User: The target is a putative P27 family phage terminase small subunit from Bacillaceae: MSRKYSKEKQNEQIAAEIEKWNATLSKMPSNKREAAQVLVERVAFMTVTLRILEEDIKAKGPTYRFVNGSQKMHVENPSQKSYNTMINRYTAACDKLLAMVPNAPVDIDKVQAKKQRSAEDLV

The starting design is an 86-residue minibinder: DSSEEEFERRAERIERAIERLKNSDLDDDEFVETYRGILELIKSAIDDVKSSKSGSIDSYLRYLIQIIILKALSSELNEVYRAYNS

Folding the sequences together gives this model.
Amino acid sequence: MSRKYSKEKQNEQIAAEIEKWNATLSKMPSNKREAAQVLVERVAFMTVTLRILEEDIKAKGPTYRFVNGSQKMHVENPSQKSYNTMINRYTAACDKLLAMVPNAPVDIDKVQAKKQRSAEDLV
Amino acid sequence: DSSEEEFERRAERIERAIERLKNSDLDDDEFVETYRGILELIKSAIDDVKSSKSGSIDSYLRYLIQIIILKALSSELNEVYRAYNS
């Protein structure tokens, strides 16, 4: 592993990504803030990891020739496989963060027509 | 960056408008008109954030952070409406 992917370098980058979230975390509902903090830490980690995987994919390509004993075959770059999986988990974590914020404001026109409707609407 | 600073000023403007509505002594018609004005400011800001989205991971992260802030402002506005209507 090169020094640019060292544990210390990655920790610095993860901390910087978490810092970008500070204003957003203060806007989260108080009863969800601890869960949001956990998700932000996962998102920050995945952001750094996805960048590392992108660099490896750029360097080696999404597939390359692999030699195993007397066999020569064309295989998927393990970084590409990991990237495809992690990007899905990254998107899911981001969707969870969005879902922690209450839905859009009440549509006053609908409220005036239907007074029994809850002030909190789903979206 | 100037784009992010512009968003921050815009979000602060919306937040101040919500606070003024919360502390206001408006009649029903004035309250509804003011509420709708703030709602339109939030909707317009959301649309602008969505229209500036690109495909990069960093651009997606900025989009996500800004959308969450605007949705949180929407929730604050909803709380003001509920308090007025209680």
């Amino acid at each position: 592993m090169s020094r640019k992917y060292s544990k210390e370098k990655q920790n610095e980058q993860i901390a910087a990504e978490i810092e970008k979230w500070n204003a957003t975390l203060s806007k989260m509902p108080s009863n969800k803030r601890e869960a949001a903090q956990v998700l932000v830490e996962r998102v920050a980690f995945m952001t750094v990891t996805l960048r590392i995987l992108e660099e490896d994919i750029k360097a080696k390509g999404p597939t390359y020739r692999f030699v195993n004993g007397s066999q020569k075959m064309h295989v998927e770059n393990p970084s590409q496989k990991s990237y495809n999986t992690m990007i899905n988990r990254y998107t899911a974590a981001c969707d969870k963060l969005l879902a922690m914020v209450p839905n859009a404001p009440v549509d006053i026109d609908k409220v005036q027509a239907k007074k029994q409707r809850s002030a909190e609407d789903l979206v | 960056d100037s784009s992010e600073e512009e968003f921050e000023r815009r979000a602060e403007r919306i937040e101040r408008a919500i606070e003024r509505l919360k502390n206001s002594d408006l009649d029903d018609d004035e309250f509804v008109e003011t509420y709708r004005g703030i709602l339109e400011l939030i909707k317009s800001a959301i649309d602008d954030v969505k229209s500036s989205k690109s495909g990069s991971i960093d651009s997606y992260l900025r989009y996500l952070i800004q959308i969450i802030i605007l949705k949180a402002l929407s929730s604050e506005l909803n709380e003001v409406y509920r308090a007025y209507n209680s």

Where do they meet?

Model: Every structure and outcome here is a computed prediction, not a laboratory measurement. The binder's third helix lays Leu64 and Ile68 against a hydrophobic patch around target Trp21 and Leu98. Its second helix meets the target loop around Val106 and Ile108.

User: Binder Ser75 grazes target Pro102, and Glu79 has no steady partner. Is the S75T, E79G candidate predicted to bind more or less avidly?

Model: About equally avidly, in the prediction. Thr75 hydrogen-bonds to the backbone of target Pro102, apparently to little effect, and Gly79 stays unengaged. Only improvements carry forward, so the start remains the parent sequence.

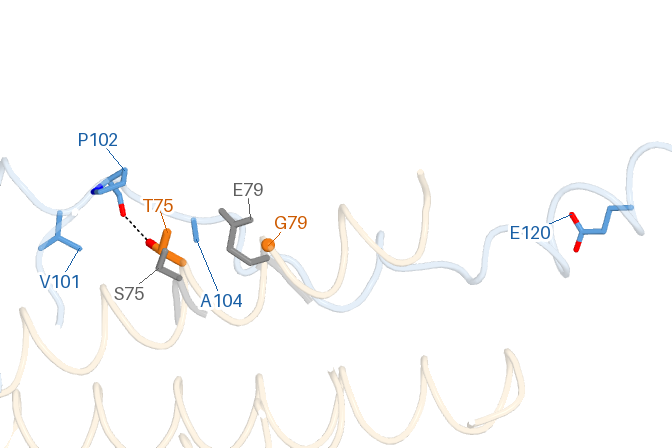
S75T and E79G near target Val101, Pro102 and Ala104, with old side chains gray, new ones orange and target residues blue. Only one of the repeated predictions is pictured each time, with dashes for its possible hydrogen bonds; the text counts only contacts that most of the models share.

User: Binder Tyr35 hydrogen-bonds to target Val106's backbone and rests on Ile108. Does Y35V with S75T make a better predicted binder?

Model: No, they are on par. Val35 touches target Val111, Thr75 repeats its hydrogen bond, and binder Val32 reaches target Val111 through Ala113. These gains may offset the tyrosine's loss.

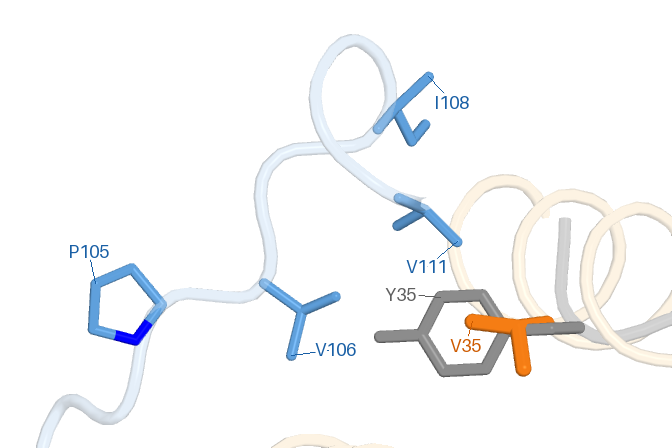
Y35V with target Val106, Ile108 and Val111.

User: Binder Ile68 nestles among target Trp21, Thr24, Met28, Leu97, Leu98 and Val101, while Tyr81 touches target Ile108 and Val111. Is modelled binding tighter or looser with I68Q, Y81S?

Model: Far looser, with no reliable placement predicted. Both edits put polar groups against hydrophobic surfaces, a likely cost, though their shares cannot be separated.

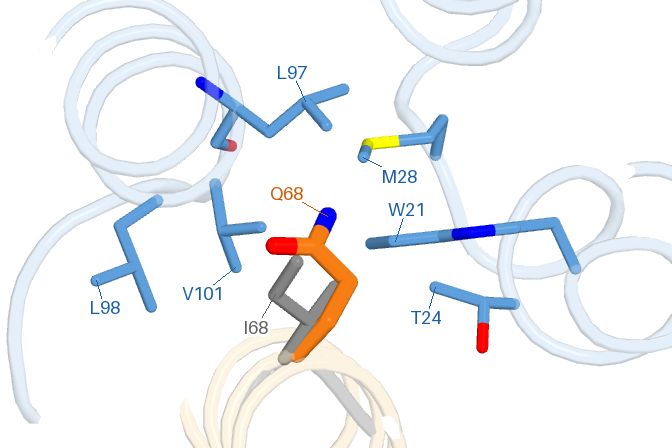
I68Q overlaid on the parent's pose, with target Trp21, Leu98 and Val101.

User: Binder Arg36 forms a salt bridge with target Asp109, and Lys71 leans on target Val101. Does R36F, K71M strengthen, weaken or preserve predicted binding?

Model: It weakens it greatly, by this estimate. The docking becomes uncertain. Losing the salt bridge may matter, but either edit could be responsible.

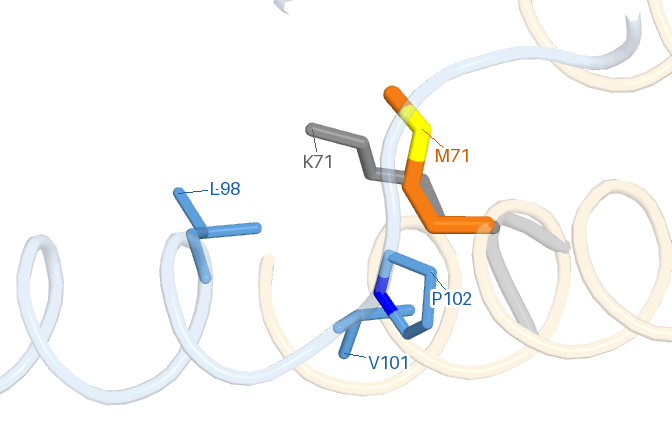
K71M overlaid on the parent's pose, with target Leu98, Val101 and Pro102.

User: Y35L, I65S replaces the binder's loop-facing tyrosine and an isoleucine lying against target Lys20 and Trp21. Should I expect more or less avid binding?

Model: Expect about the same. Leu35 meets target Val111, Ser65 keeps target Trp21, and binder Val32 and Leu39 pick up contacts. Neither original side chain seems essential.

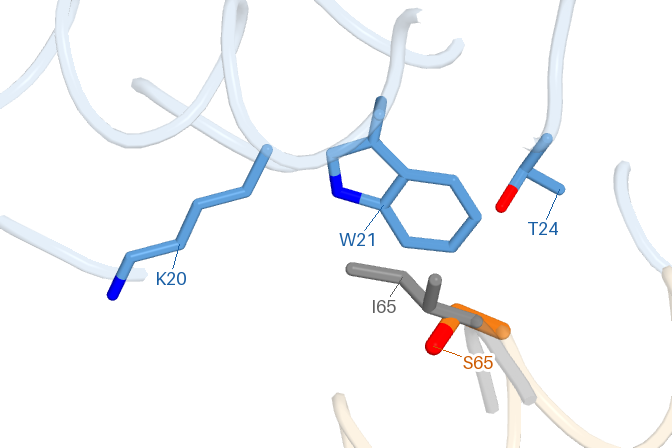
I65S with target Lys20, Trp21 and Thr24.

User: Binder Ile57 touches target Leu50, and Lys71 touches target Val101. Is I57A, K71Y a better binder in the model?

Model: No, it is level with the parent sequence. Ala57 adds backbone hydrogen bonds to target Glu54 and Tyr90, and Tyr71 extends to target Leu98, Asn103 and Ala104. Losses elsewhere, including binder Glu15's salt bridge to target Lys27, may cancel the benefit.

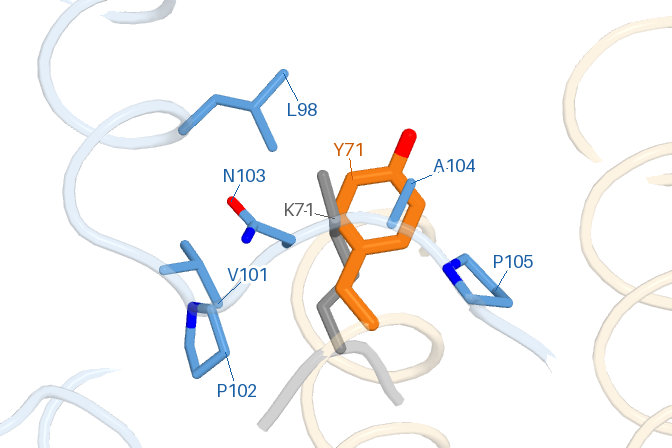
K71Y with target Leu98, Val101, Asn103 and Ala104.

User: I68P, K71M changes two binder residues that touch target Val101. Is the predicted hold tighter or looser?

Model: Much looser, with no dependable modelled arrangement. Proline lacks the backbone hydrogen a helix needs, so it plausibly distorts the third helix at the hydrophobic patch. K71M may also contribute.

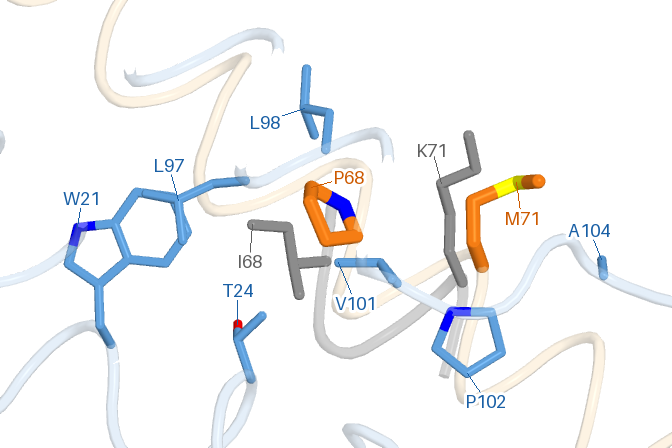
I68P and K71M with target Trp21, Leu98 and Val101.

User: R36V, I68D replaces the binder's partner for target Asp109 and its isoleucine in the patch. What is the estimate?

Model: Predicted binding weakens sharply, and the binder's position is unresolved. Burying aspartate among hydrophobic residues is probably costly, and valine cannot keep the salt bridge.

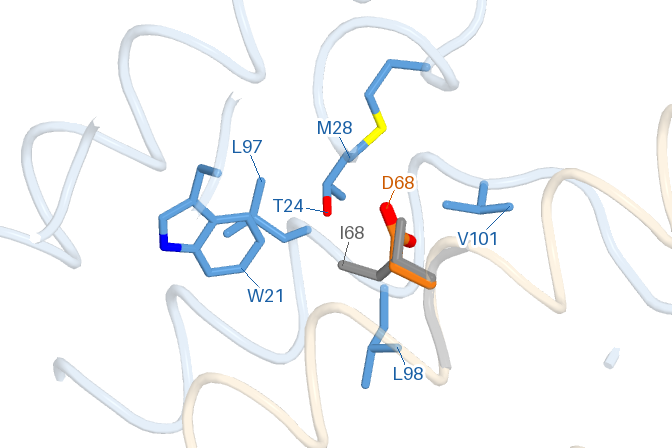
I68D overlaid on the parent's pose, with target Trp21, Met28 and Leu98.

User: Binder Tyr35 contacts target Val106 and Ile108, while Ser74 only brushes target Ala104 and Pro105. Is Y35W, S74I expected to bind more or less avidly?

Model: About as avidly, by prediction. Trp35 covers the same loop residues, Ile74 meets target Asn103 and Pro105, and binder Glu76 pairs with target Lys27. Extra contact along this loop seems to buy little.

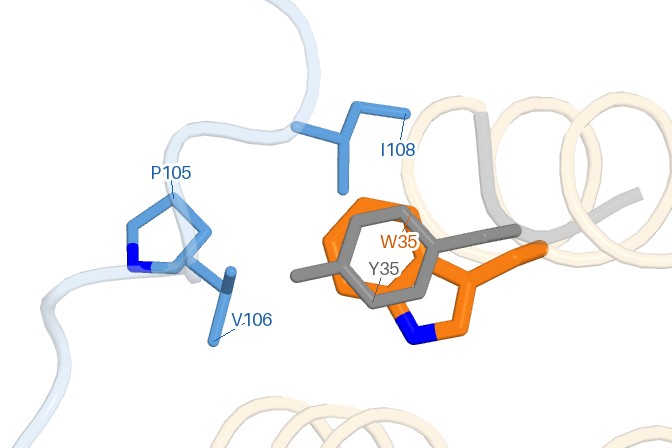
Y35W with target Pro105, Val106 and Ile108.

User: I68Y, R82L changes the binder's patch-filling isoleucine and an arginine with no lasting target contact. Is this a better predicted binder?

Model: No, a poorer one, without a trustworthy pose. Tyrosine may be too bulky for the space isoleucine fills, although an effect of R82L cannot be excluded.

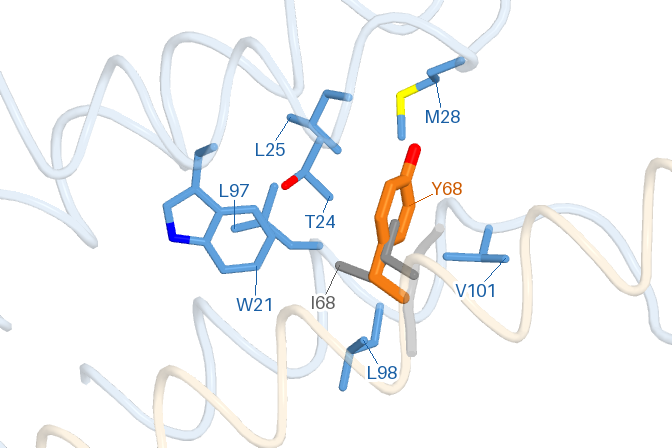
I68Y with target Trp21, Leu25, Met28 and Leu98.

User: Binder Tyr60 lies against target Tyr90 and Cys94, and Leu61 against target Trp21. Is Y60H, L61A modelled as binding more tightly or more loosely?

Model: Far more tightly, in the model, and it becomes the parent sequence. His60 both touches and hydrogen-bonds to target Tyr90, which Ala61 only skims. Binder Ile57 gains target Thr47 and Arg51, plus a backbone hydrogen bond to Glu54. Smaller side chains may let this end of the helix settle closer, but the credit belongs to the pair.

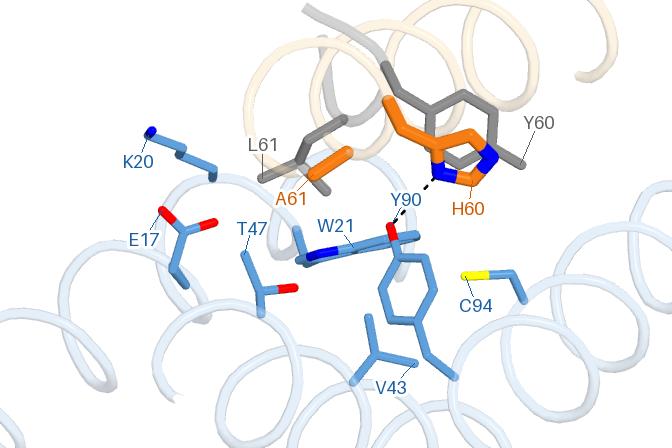
Y60H and L61A with target Trp21, Thr47, Tyr90 and Cys94.

User: In this parent sequence, binder Ala72 touches target Lys27 and Tyr81 touches target Val111. Does A72D, Y81L strengthen, weaken or preserve computed binding?

Model: It weakens it greatly, by this estimate. Leu81 keeps its partner. Asp72 forms a salt bridge with target Lys27, but binder Glu15 and Glu76 lose theirs. The aspartate may displace better partners while bringing charge near hydrophobic residues, though its effect is not isolated.

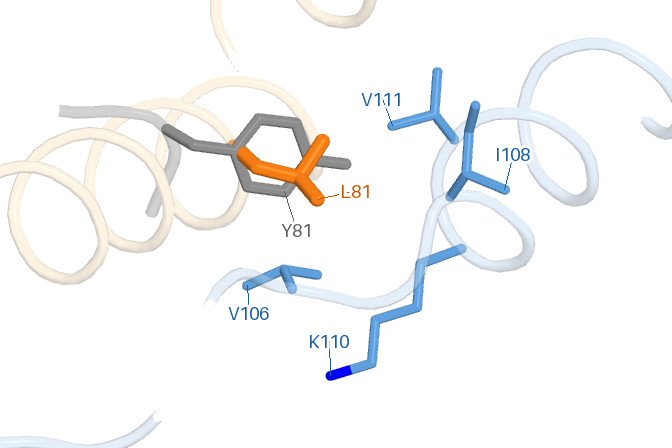
Y81L with target Val106, Ile108 and Val111.

User: Binder Ile65 now contacts target Lys20, Trp21 and Thr24, while Asn78 skims target Ala104 through Val106. Is I65Y, N78V predicted to bind more or less avidly?

Model: Less avidly, the prediction says. Tyr65 loses target Thr24, and Val78 remains peripheral. The large ring may fit poorly against this target helix.

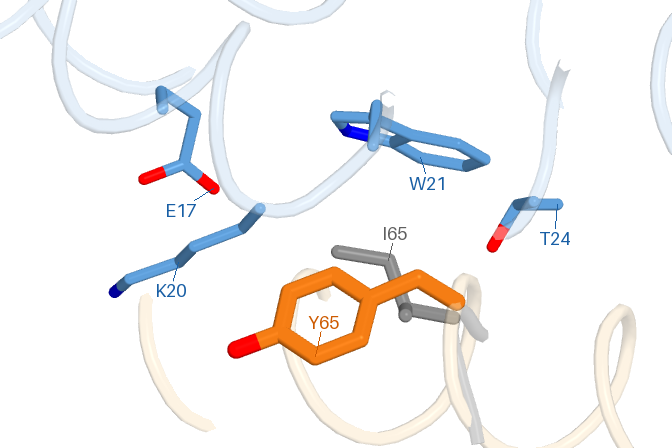
I65Y with target Glu17, Lys20, Trp21 and Thr24.

User: I65Q, Y81L replaces that same isoleucine and the binder tyrosine beside target Val111. Is it a better predicted binder?

Model: Yes, and both edits enter the parent sequence. Gln65 keeps target Lys20 and Trp21 and makes a backbone hydrogen bond to Thr24, while Leu81 holds target Val111. Binder Arg62 pairs with target Glu17, though near the like-charged Lys20, and binder Ile68 gains target Met28. Flexible, polar glutamine may suit this partly charged rim. Since Y81L is acceptable here, A72D looks the likelier cause of the earlier drop.

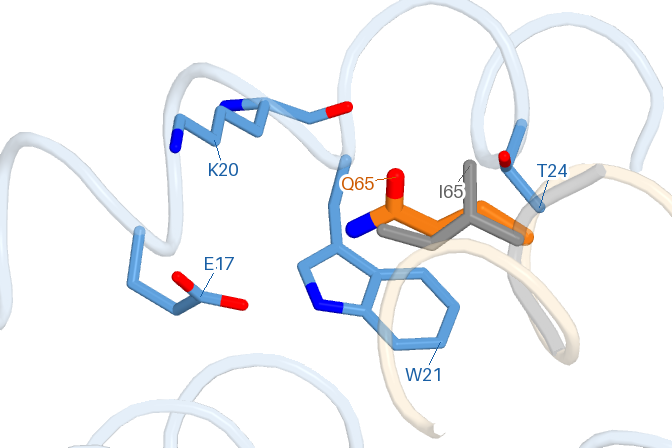
I65Q with target Glu17, Lys20, Trp21 and Thr24.

User: Q65Y, K71M replaces that glutamine and binder Lys71, now hydrogen-bonded to target Asn103. Is the modelled grip tighter or looser?

Model: Looser, as modelled. Tyr65 retains the glutamine's contacts, but Met71 trades the hydrogen bond for contact with target Val101. Binder Asp29, Val32 and Leu39 also lose contacts. Both edits recur in poorer candidates, so either could be at fault.

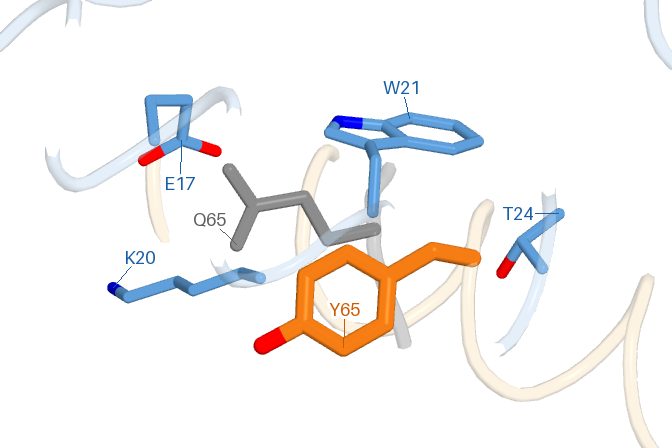
Q65Y with target Glu17, Lys20, Trp21 and Thr24.

User: Binder Ile57 sits among target Thr47, Leu50, Arg51, Glu54 and Tyr90, while Ala72 touches only target Lys27. What does I57V, A72F do to predicted binding?

Model: It strengthens it, by this estimate, and this candidate becomes the parent sequence. Val57 keeps those neighbours, with a backbone hydrogen bond to target Glu54. Phe72 spreads across target Leu25, Lys27, Met28, Val101 and Pro102, and binder Gln65 replaces Arg62 as the partner of target Glu17. Wider hydrophobic coverage is a plausible reason, but neither edit appears alone.

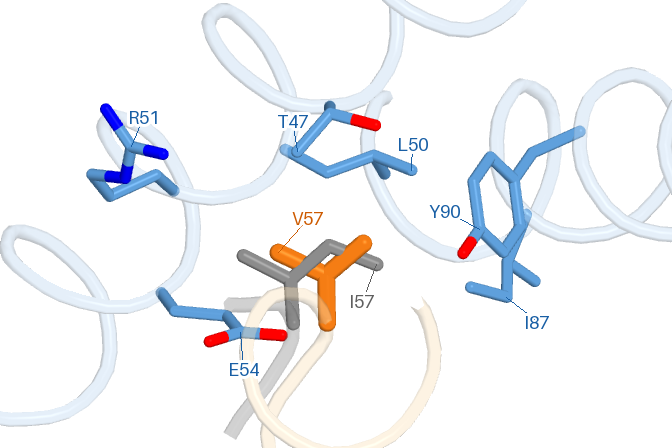
I57V with target Thr47, Leu50, Arg51, Glu54 and Tyr90.

User: K50G, F72L replaces that phenylalanine and a binder lysine with no stable target contact. Is predicted binding more or less avid?

Model: About equally avid, as computed, so the parent sequence stays. Leu72 touches just target Lys27 and Val101, and binder Glu15 settles against that lysine. The ring's extra contacts therefore seem dispensable, and a smaller hydrophobic side chain may suffice.

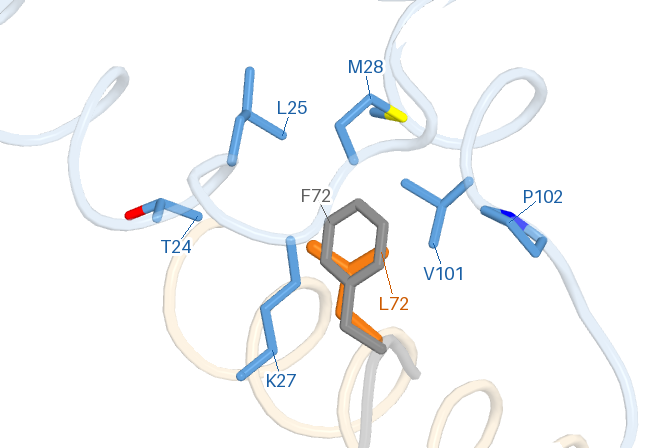
F72L with target Leu25, Lys27, Met28 and Val101.

User: Which design is best overall?

Model: The one carrying I57V, Y60H, L61A, I65Q, A72F and Y81L: DSSEEEFERRAERIERAIERLKNSDLDDDEFVETYRGILELIKSAIDDVKSSKSGSVDSHARYLQQIIILKFLSSELNEVLRAYNS

It is predicted to bind far better than the start, with a confidently modelled interface.

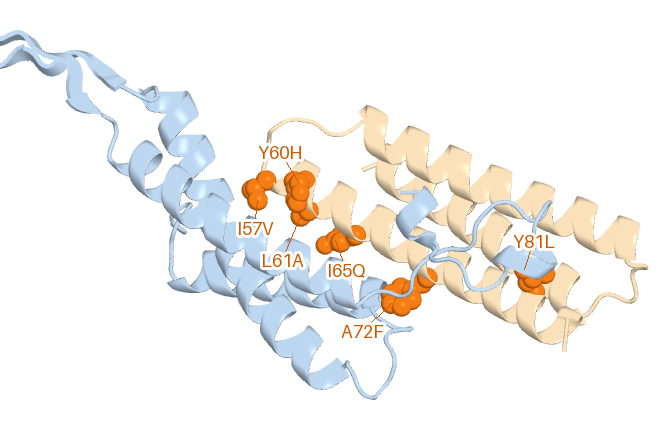
The whole final complex, with the target pale blue, the binder pale orange and side chains changed from the start as orange spheres.

User: What does this target want from a binder?

Model: The predictions favor a helix with a hydrophobic centre and polar edges. Binder Leu64 and Ile68 cover target Trp21 and Leu98, with phenylalanine or leucine at 72 extending that surface. Near target Tyr90, they favor His60 paired with a small Ala61, and a compact hydrophobic residue at 57. At the edges, binder Gln65 meets target Glu17, Asp58 meets target Arg51, and Glu15 and Glu76 share target Lys27. Binder Leu81 suffices against target Val111, and position 35 accepts various hydrophobic side chains.

Because the edits come in pairs, the warnings are inferences. The predictions favor keeping Ile68 over polar, charged, bulky or helix-breaking replacements. They also argue against aspartate at binder position 72, tyrosine at 65, methionine at 71 and, less certainly, giving up Arg36.